Design review: a nanobody against an isomerase

The starting design was a 119-residue nanobody (VHH) that sat against a helical surface of an isomerase, holding on mainly through CDR1 and CDR2. Every structure and every effect on binding described here was computed, not measured.

Target sequence: MPLITVDYTDRLAGTFDRRGFGLALNRLAVKLLDAKPAGCKTRFRRTEEAVVGADTETFALVAVKVEIFPGRSAEAKAALGEAVLAALPGYLGGEAGPVQATVQVEEFDHRAYRSAVLGG

Starting nanobody: ELQLVESGGGLVQAGGSLTVSCAASGFTVGVNNVGWSRQAPGKERELVAAINLFDEIKYADTVKGRFTISRDNAKNTLYLQMNSLKPEDTAMYYCAKIELIPLQRYAYWGQGTQVTVSG

A model of the two together, with the target as the first chain:
């Protein structure tokens, strides 16, 4: 388990290789957090607008949230954030224009977490 | 504030071995795309070896089988082990942080370390 959510600005939709980036995110979670591959789940949400300070036109945004169980060191979480930022440009496409990206790694209470495969 | 400091170069006889190292600060070697390039007198700089953030490694054909790239996360240091050295390996060797976007390529280089292969 980690659960990963990627919010991205609509104008990136034509050039952002989200399938490739999602696979990369899951691989990084395995490498850097020792996550089980089948437990890594990434989803993408398209957002309509990006506002950065007073600027409404220059930037698209990509915001990555990684939710994990407690127990990882601050150093491991920082390394994951750095790795995600290093990987992202390779998936944005050559025509992306300027993008501001953020990565946040959060812990949540494992005792309240449940998962299942349904419909199989 | 990125810094890359190469060391370990020197004079080596043909057939010998040498390891060069690169101490990095301002970024984490283990989770970035990094590599070694070299520039011989009168030639263009060429990429010699690279390791990406997934630990996938590529070598130039001219060094494949003789050179080994590695990194030590605890020391934040990149290495190039060079075996079976030839006079044509004589060059200034540069450590690099490599950006993969084709239209916006950034490579941050250090000052380099000289490797000279005699004989």

Residues are numbered sequentially along each chain, without an antibody scheme. In CDR1, Thr28 and Asn32 hydrogen-bonded to target Glu82, while Val31 nestled against target Leu32, Glu82 and Ala83. In CDR2, Leu53 rested on target Leu28, and Phe54 lay across target Ala24, Arg27 and Leu28. Binder Asp55 and Glu56 formed salt bridges with target Lys31 and Arg27, respectively. That lysine also hydrogen-bonded to the binder backbone at Gly30 and Leu53, and lay near the like charge of framework Arg71.

With N32R and I101V engineered into the binder, the target was predicted to find it a looser partner. Binder Asn32 had hydrogen-bonded to target Glu82, while Ile101 in CDR3 had only grazed target Pro89 and Gly90. Arginine could in principle pair with the glutamate, but may have been too long. The candidate could not be placed reliably, and neither substitution could be blamed alone.

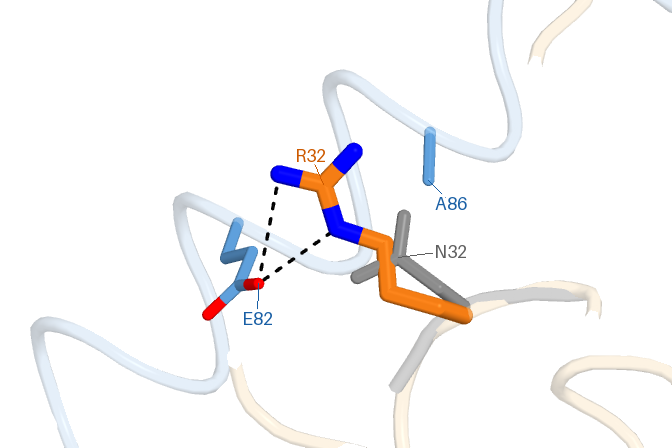
N32R beside target Glu82 and Ala86, with the old side chain gray, the new one orange and target residues blue. These views use one predicted model apiece and draw its polar contacts as dashes; some don't hold up in repeat predictions, and the text doesn't count them.

The thing to know about F27H with N32H was that the pair greatly weakened the predicted interaction. Both CDR1 positions had met target Glu82, Phe27 lightly and Asn32 through its hydrogen bond. No dependable complex emerged. A histidine ring may not reproduce the geometry of a small amide, though losing Phe27 could also have disturbed the loop.

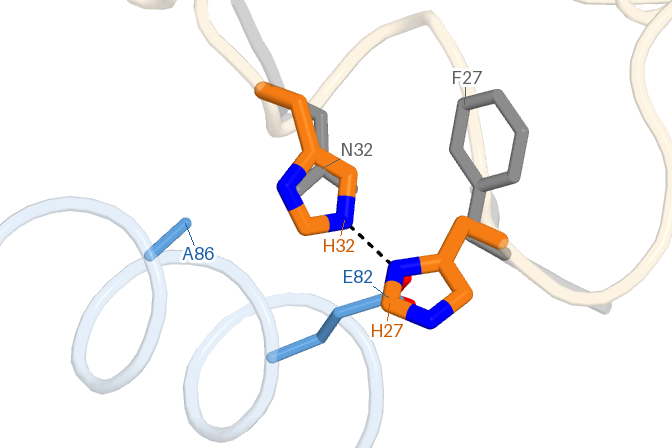
N32H and F27H with target Glu82 and Ala86.

The candidate carrying G30E and L53Y registered as a predicted regression from the baseline. Both original residues had offered their backbones to target Lys31, and the leucine had also leaned on target Leu28. The new arrangement was uncertain. Replacing glycine restricts the backbone and tyrosine adds bulk, either of which might have spoiled the fit.

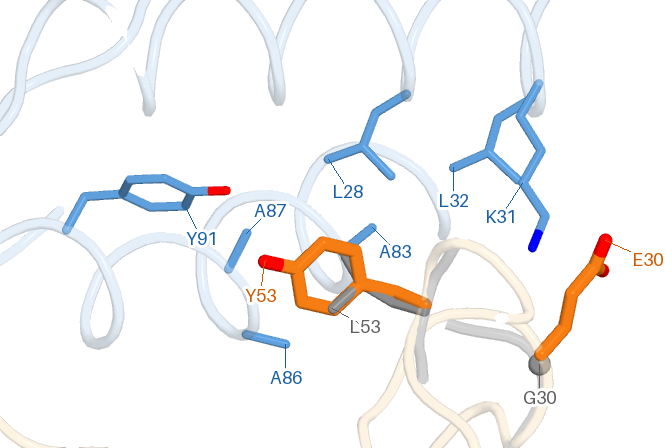
L53Y and G30E among target residues including Leu28, Lys31, Ala83 and Ala87.

In the presence of V31M, modelled binding appeared sharply diminished. Binder Val31 had fitted against target Leu32, Glu82 and Ala83, whereas the methionine candidate found no convincing position on the target. Since both residues are hydrophobic, this lone substitution suggested that valine's short, branched shape mattered.

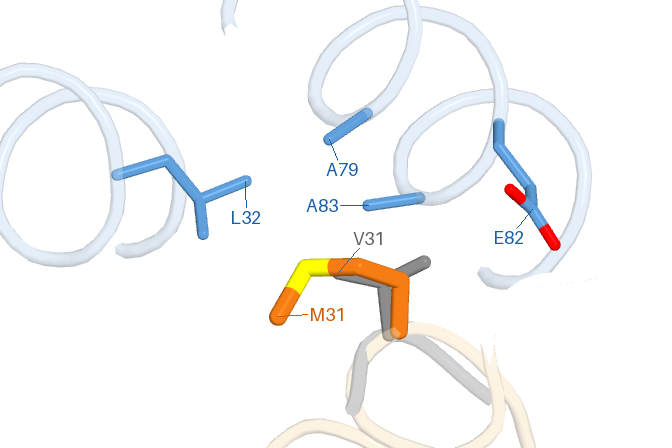
V31M with target Leu32, Ala79, Glu82 and Ala83.

Building in V31Y and E56D was expected to give the target a far looser partner. Tyrosine put a large ring in the valine's snug position, and aspartate shortened the binder side chain that had reached target Arg27. The resulting contacts were uncertain. Crowding would agree with the methionine result, but the shorter acid may have contributed.

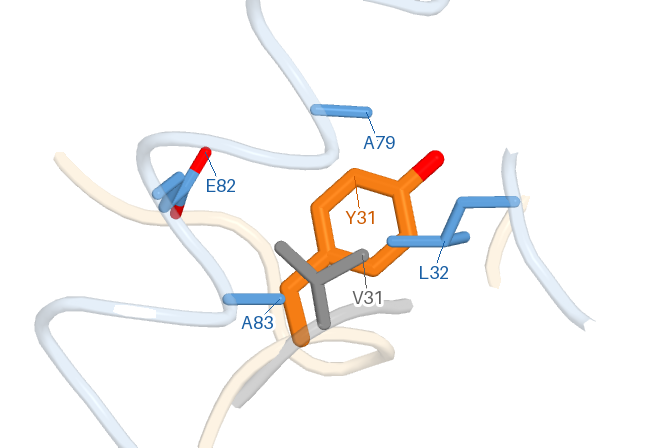
V31Y with target Leu32, Ala79, Glu82 and Ala83.

The main point about N52D with L100N was that they greatly strengthened the predicted interaction, and this candidate became the baseline. Binder position 52 in CDR2 made no lasting target contact before or after. In CDR3, Leu100 had made none either, and Asn100 merely brushed target Pro89 and Gly90. Elsewhere, however, binder Glu99 now rested against target Pro89, and binder Arg105 hydrogen-bonded to the backbone of target Gly94. The gain plausibly came from CDR3 settling onto the target, although neither substitution was tested alone.

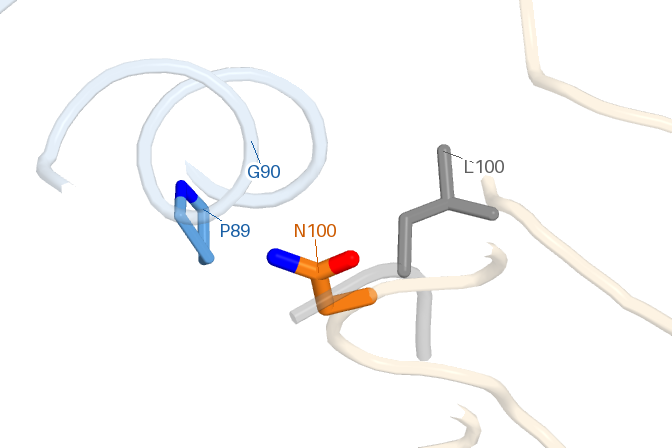
L100N beside target Pro89 and Gly90.

F27K with T28K went down as a large predicted regression from the new baseline. Binder Thr28 had held target Glu82 through both backbone and side chain, with Phe27 just touching it. Lysines might seem suited to an acid, yet no reliable complex formed. Opposite charge apparently could not make up for lost hydrogen-bond geometry or loop shape.

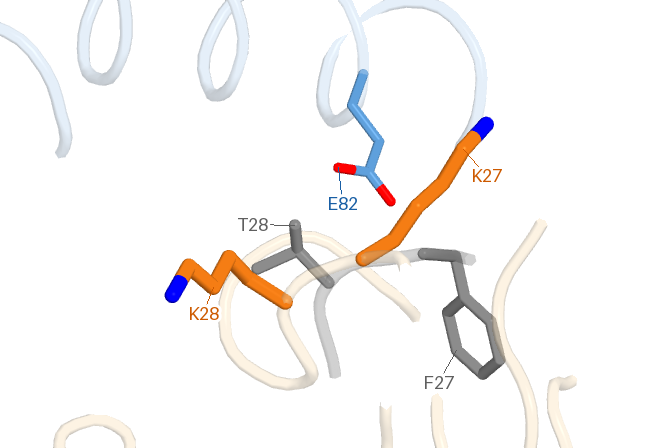
T28K and F27K near target Glu82.

With Y106F present, computed binding appeared essentially unaffected, and the baseline was kept. Neither ring at this CDR3 position made sustained contact with the target, so the missing hydroxyl probably had little role in the interface.

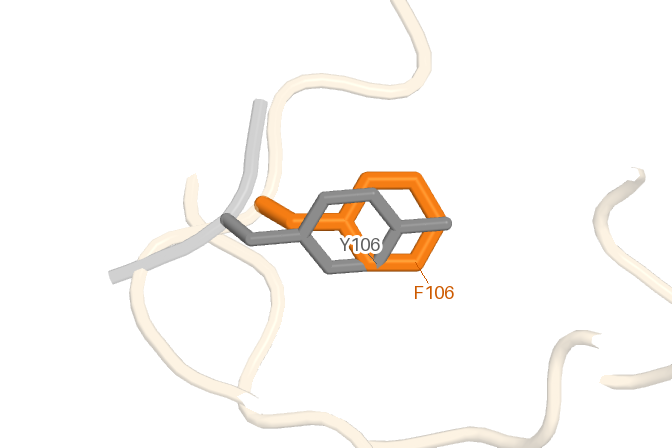
Y106F, with no target residue close enough to draw.

Given F54D, the binder was predicted to make a much looser partner. Phe54 had covered target Ala24, Arg27 and Leu28. Aspartate formed a salt bridge with that arginine instead, but binder Glu56 lost its own bridge to it, and binder Leu53 came away from target Leu28. The candidate seemed to have swapped one ion pair for another while surrendering nonpolar packing.

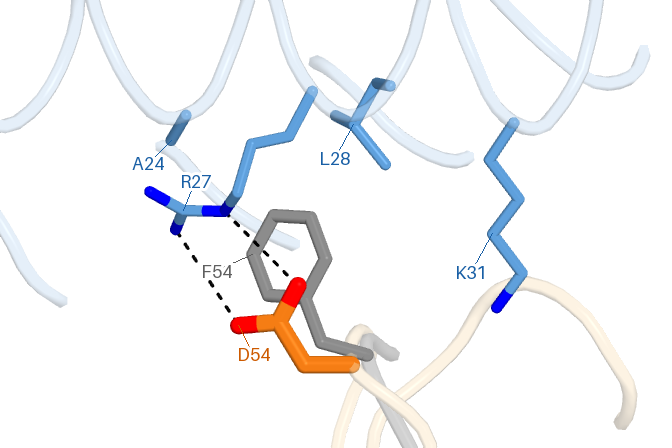
F54D with target Ala24, Arg27, Leu28 and Lys31.

What stood out about A107D was that it left the predicted interaction much as it was. Neither alanine nor aspartate engaged the target steadily from this CDR3 position, which probably left the new charge with little to act on. The substitution was not carried forward.

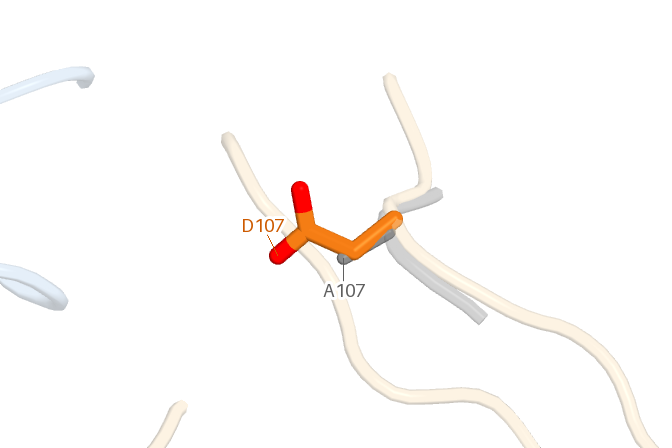
A107D, with no target residue near enough to show.

N32Q with E99Y marked a steep predicted decline from the baseline. Binder Asn32 had bonded to target Glu82, and binder Glu99 had lain against target Pro89. Glutamine lengthened the amide side chain and tyrosine brought in a bulky ring, so either contact might have suffered. The model was too uncertain to tell which.

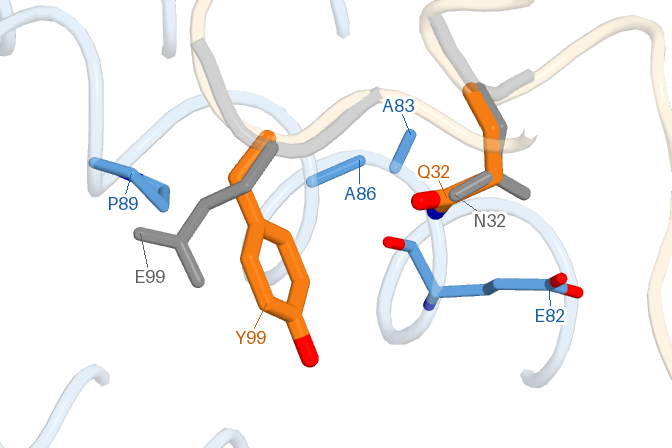
N32Q and E99Y laid onto the earlier design's pose, with target Glu82, Ala83, Ala86 and Pro89.

In the presence of G30E and E99F, predicted binding appeared greatly diminished. In this baseline, binder Gly30 only skimmed target Lys31, while binder Glu99 met target Pro89. An aromatic ring can stack well on proline, but no trustworthy arrangement emerged. Both G30E and an aromatic at position 99 had now lost twice, always alongside another substitution, so their separate costs remained unknown.

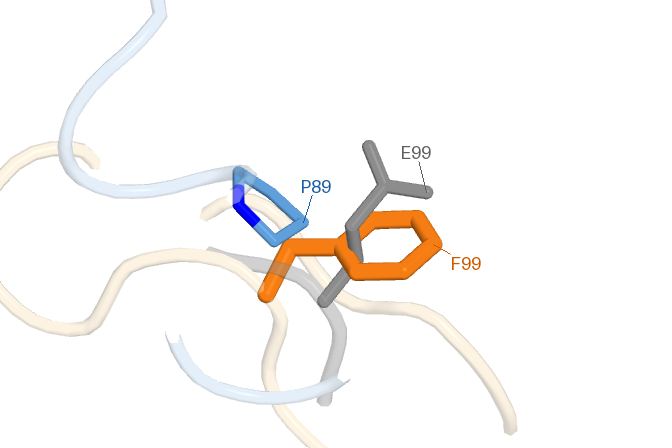
E99F beside target Pro89.

Once F54E and D55S were introduced, the target was expected to find the binder a looser partner. Binder Glu54 traded the ring's packing for a salt bridge to target Arg27, and binder Glu56 again lost its own. Binder Ser55 kept only a glancing contact with target Lys31, where aspartate had paired with the charge. The setback was smaller than with F54D, a difference the contacts did not clearly explain.

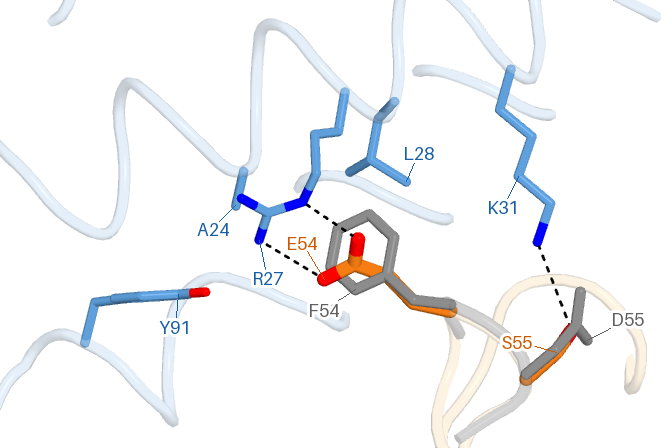
F54E and D55S with target Ala24, Arg27, Leu28, Lys31 and Tyr91.

The thing to know about F54T was that it severely weakened the modelled interaction. The candidate had no well-defined placement. Threonine is uncharged, so the earlier losses here were probably not just about adding an acid. More likely, the patch formed by target Ala24, Arg27 and Leu28 favored the broad nonpolar face of phenylalanine.

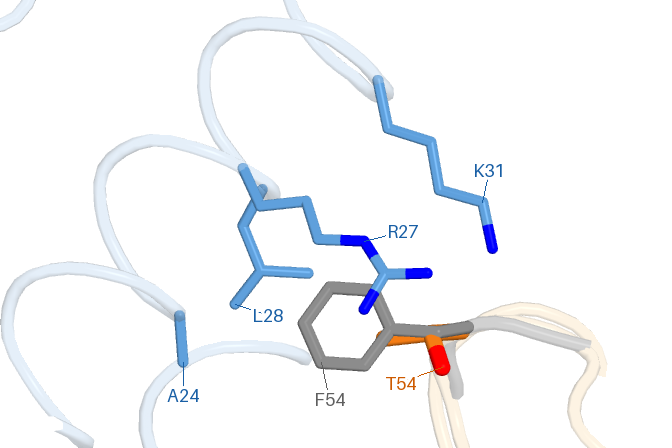
F54T laid onto the earlier design's pose, with target Ala24, Arg27, Leu28 and Lys31.

N33L with F54G came in as a large predicted regression. Binder Asn33 had made only faint contact with target Ala86, whereas glycine removed the whole side chain that had covered target Ala24, Arg27 and Leu28. The new contacts could not be established. Losing the ring was a plausible cause, but the leucine's share was not isolated.

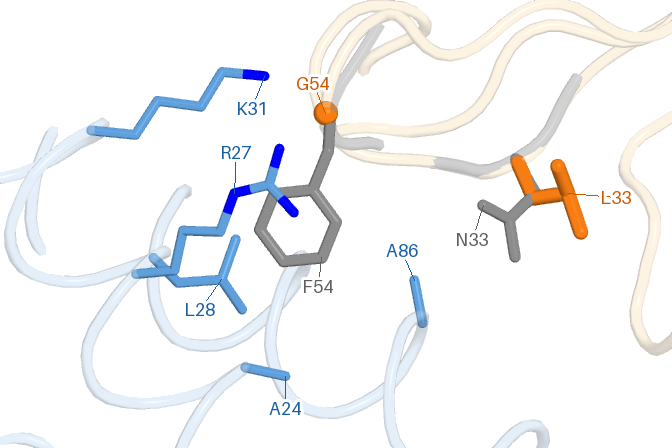
F54G and N33L laid onto the earlier design's pose, with target Ala24, Arg27, Leu28, Lys31 and Ala86.

With L53V in place, predicted binding appeared enhanced, and the substitution joined N52D and L100N in the baseline. Binder Leu53 had contacted target Leu28 and Ala87. Valine sat against target Ala83 and Ala87 and preserved the backbone hydrogen bond to target Lys31. Binder Asn33 also gained a hydrogen bond to the backbone of target Ala86. The shorter side chain may have let the loops seat more closely on this alanine-rich stretch of helix.

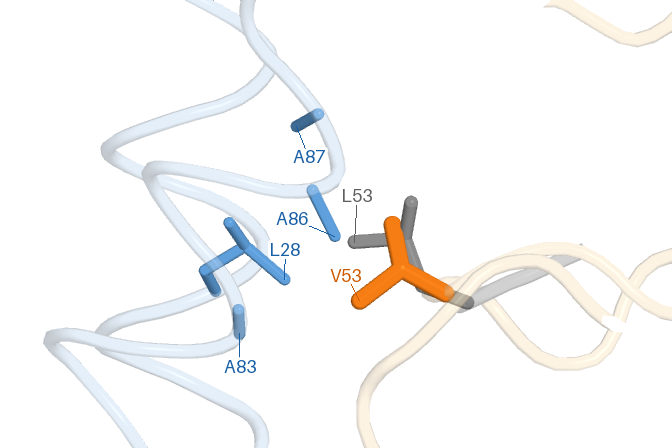
L53V with target Leu28, Ala83, Ala86 and Ala87.

Engineering N32Q and R105E into that baseline was predicted to yield a far looser partner. Binder Gln32 retained the hydrogen bond to target Glu82, and the backbone of binder Gly30 regained its bond to target Lys31. Binder Glu105, however, lost the arginine's hold on the backbone of target Gly94. A carboxylate cannot donate a hydrogen bond as arginine does, making this a likely cause, although a cost from glutamine could not be excluded.

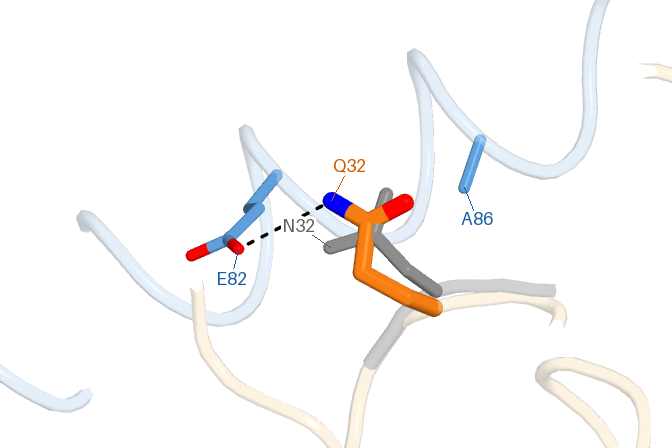
N32Q with target Glu82 and Ala86.

The main point about N33Y was that it greatly weakened the computed interaction. The binder's hydrogen bond to the backbone of target Ala86 gave way to slight contact with target Ala86 and Ala87. The damage also spread: binder Val53 left target Ala83, and binder Glu99 and Arg105 lost target Pro89 and Gly94, respectively. The large ring probably propped the surfaces apart.

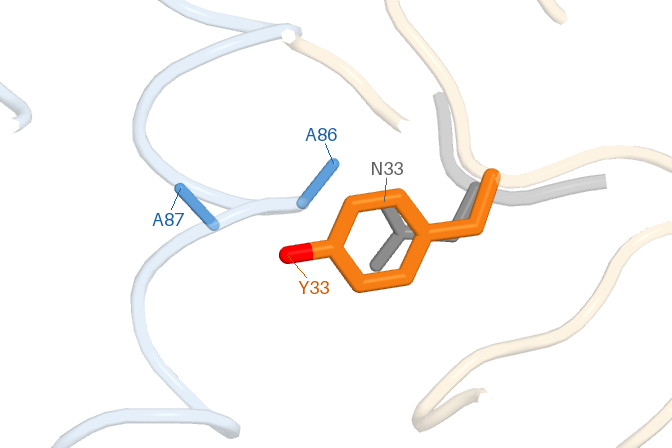
N33Y beside target Ala86 and Ala87.

The best design overall carried N52D, L53V and L100N. It was predicted to bind far better than the starting nanobody, and its interface was modelled with confidence.

Final nanobody: ELQLVESGGGLVQAGGSLTVSCAASGFTVGVNNVGWSRQAPGKERELVAAIDVFDEIKYADTVKGRFTISRDNAKNTLYLQMNSLKPEDTAMYYCAKIENIPLQRYAYWGQGTQVTVSG

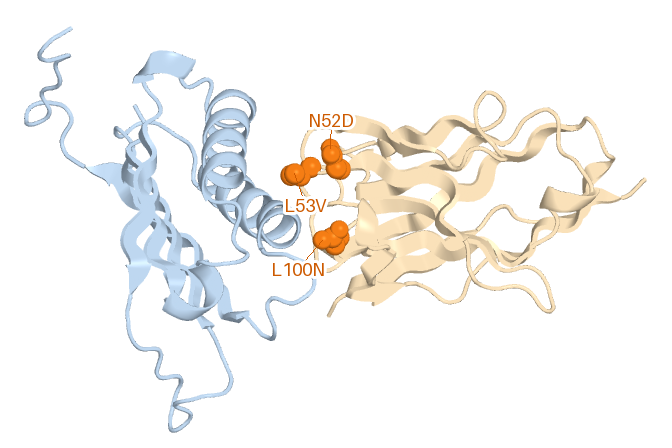
The whole final complex, with the target pale blue, the binder pale orange and side chains that differ from the start as orange spheres.

For this target, the predictions favored compact side chains at the main CDR1 contacts: Thr28 and Asn32 to hydrogen-bond with target Glu82, Val31 to fit against target Leu32 and Ala83, and Asn33 to reach the backbone of target Ala86. In CDR2 they favored a small hydrophobic residue at 53 and the aromatic ring of Phe54 over target Ala24, Arg27 and Leu28. Binder Asp55 and Glu56 complemented target Lys31 and Arg27, though neither was varied alone. In CDR3 they favored Glu99 against target Pro89 and Arg105 on the backbone of target Gly94, contacts that arrived with the binder's Asp52 and Asn100 together.

The clearest things to avoid were extra bulk at binder positions 31 and 33, and small or acidic replacements for Phe54. Paired substitutions also argued, less directly, against long basic side chains facing target Glu82, glutamate at binder position 30 or 105, and aromatics at 99. Binder positions 106 and 107 tolerated the substitutions tried but offered no gain. Overall, the predictions favored close fit and preserved hydrogen bonds over simply adding opposite charge.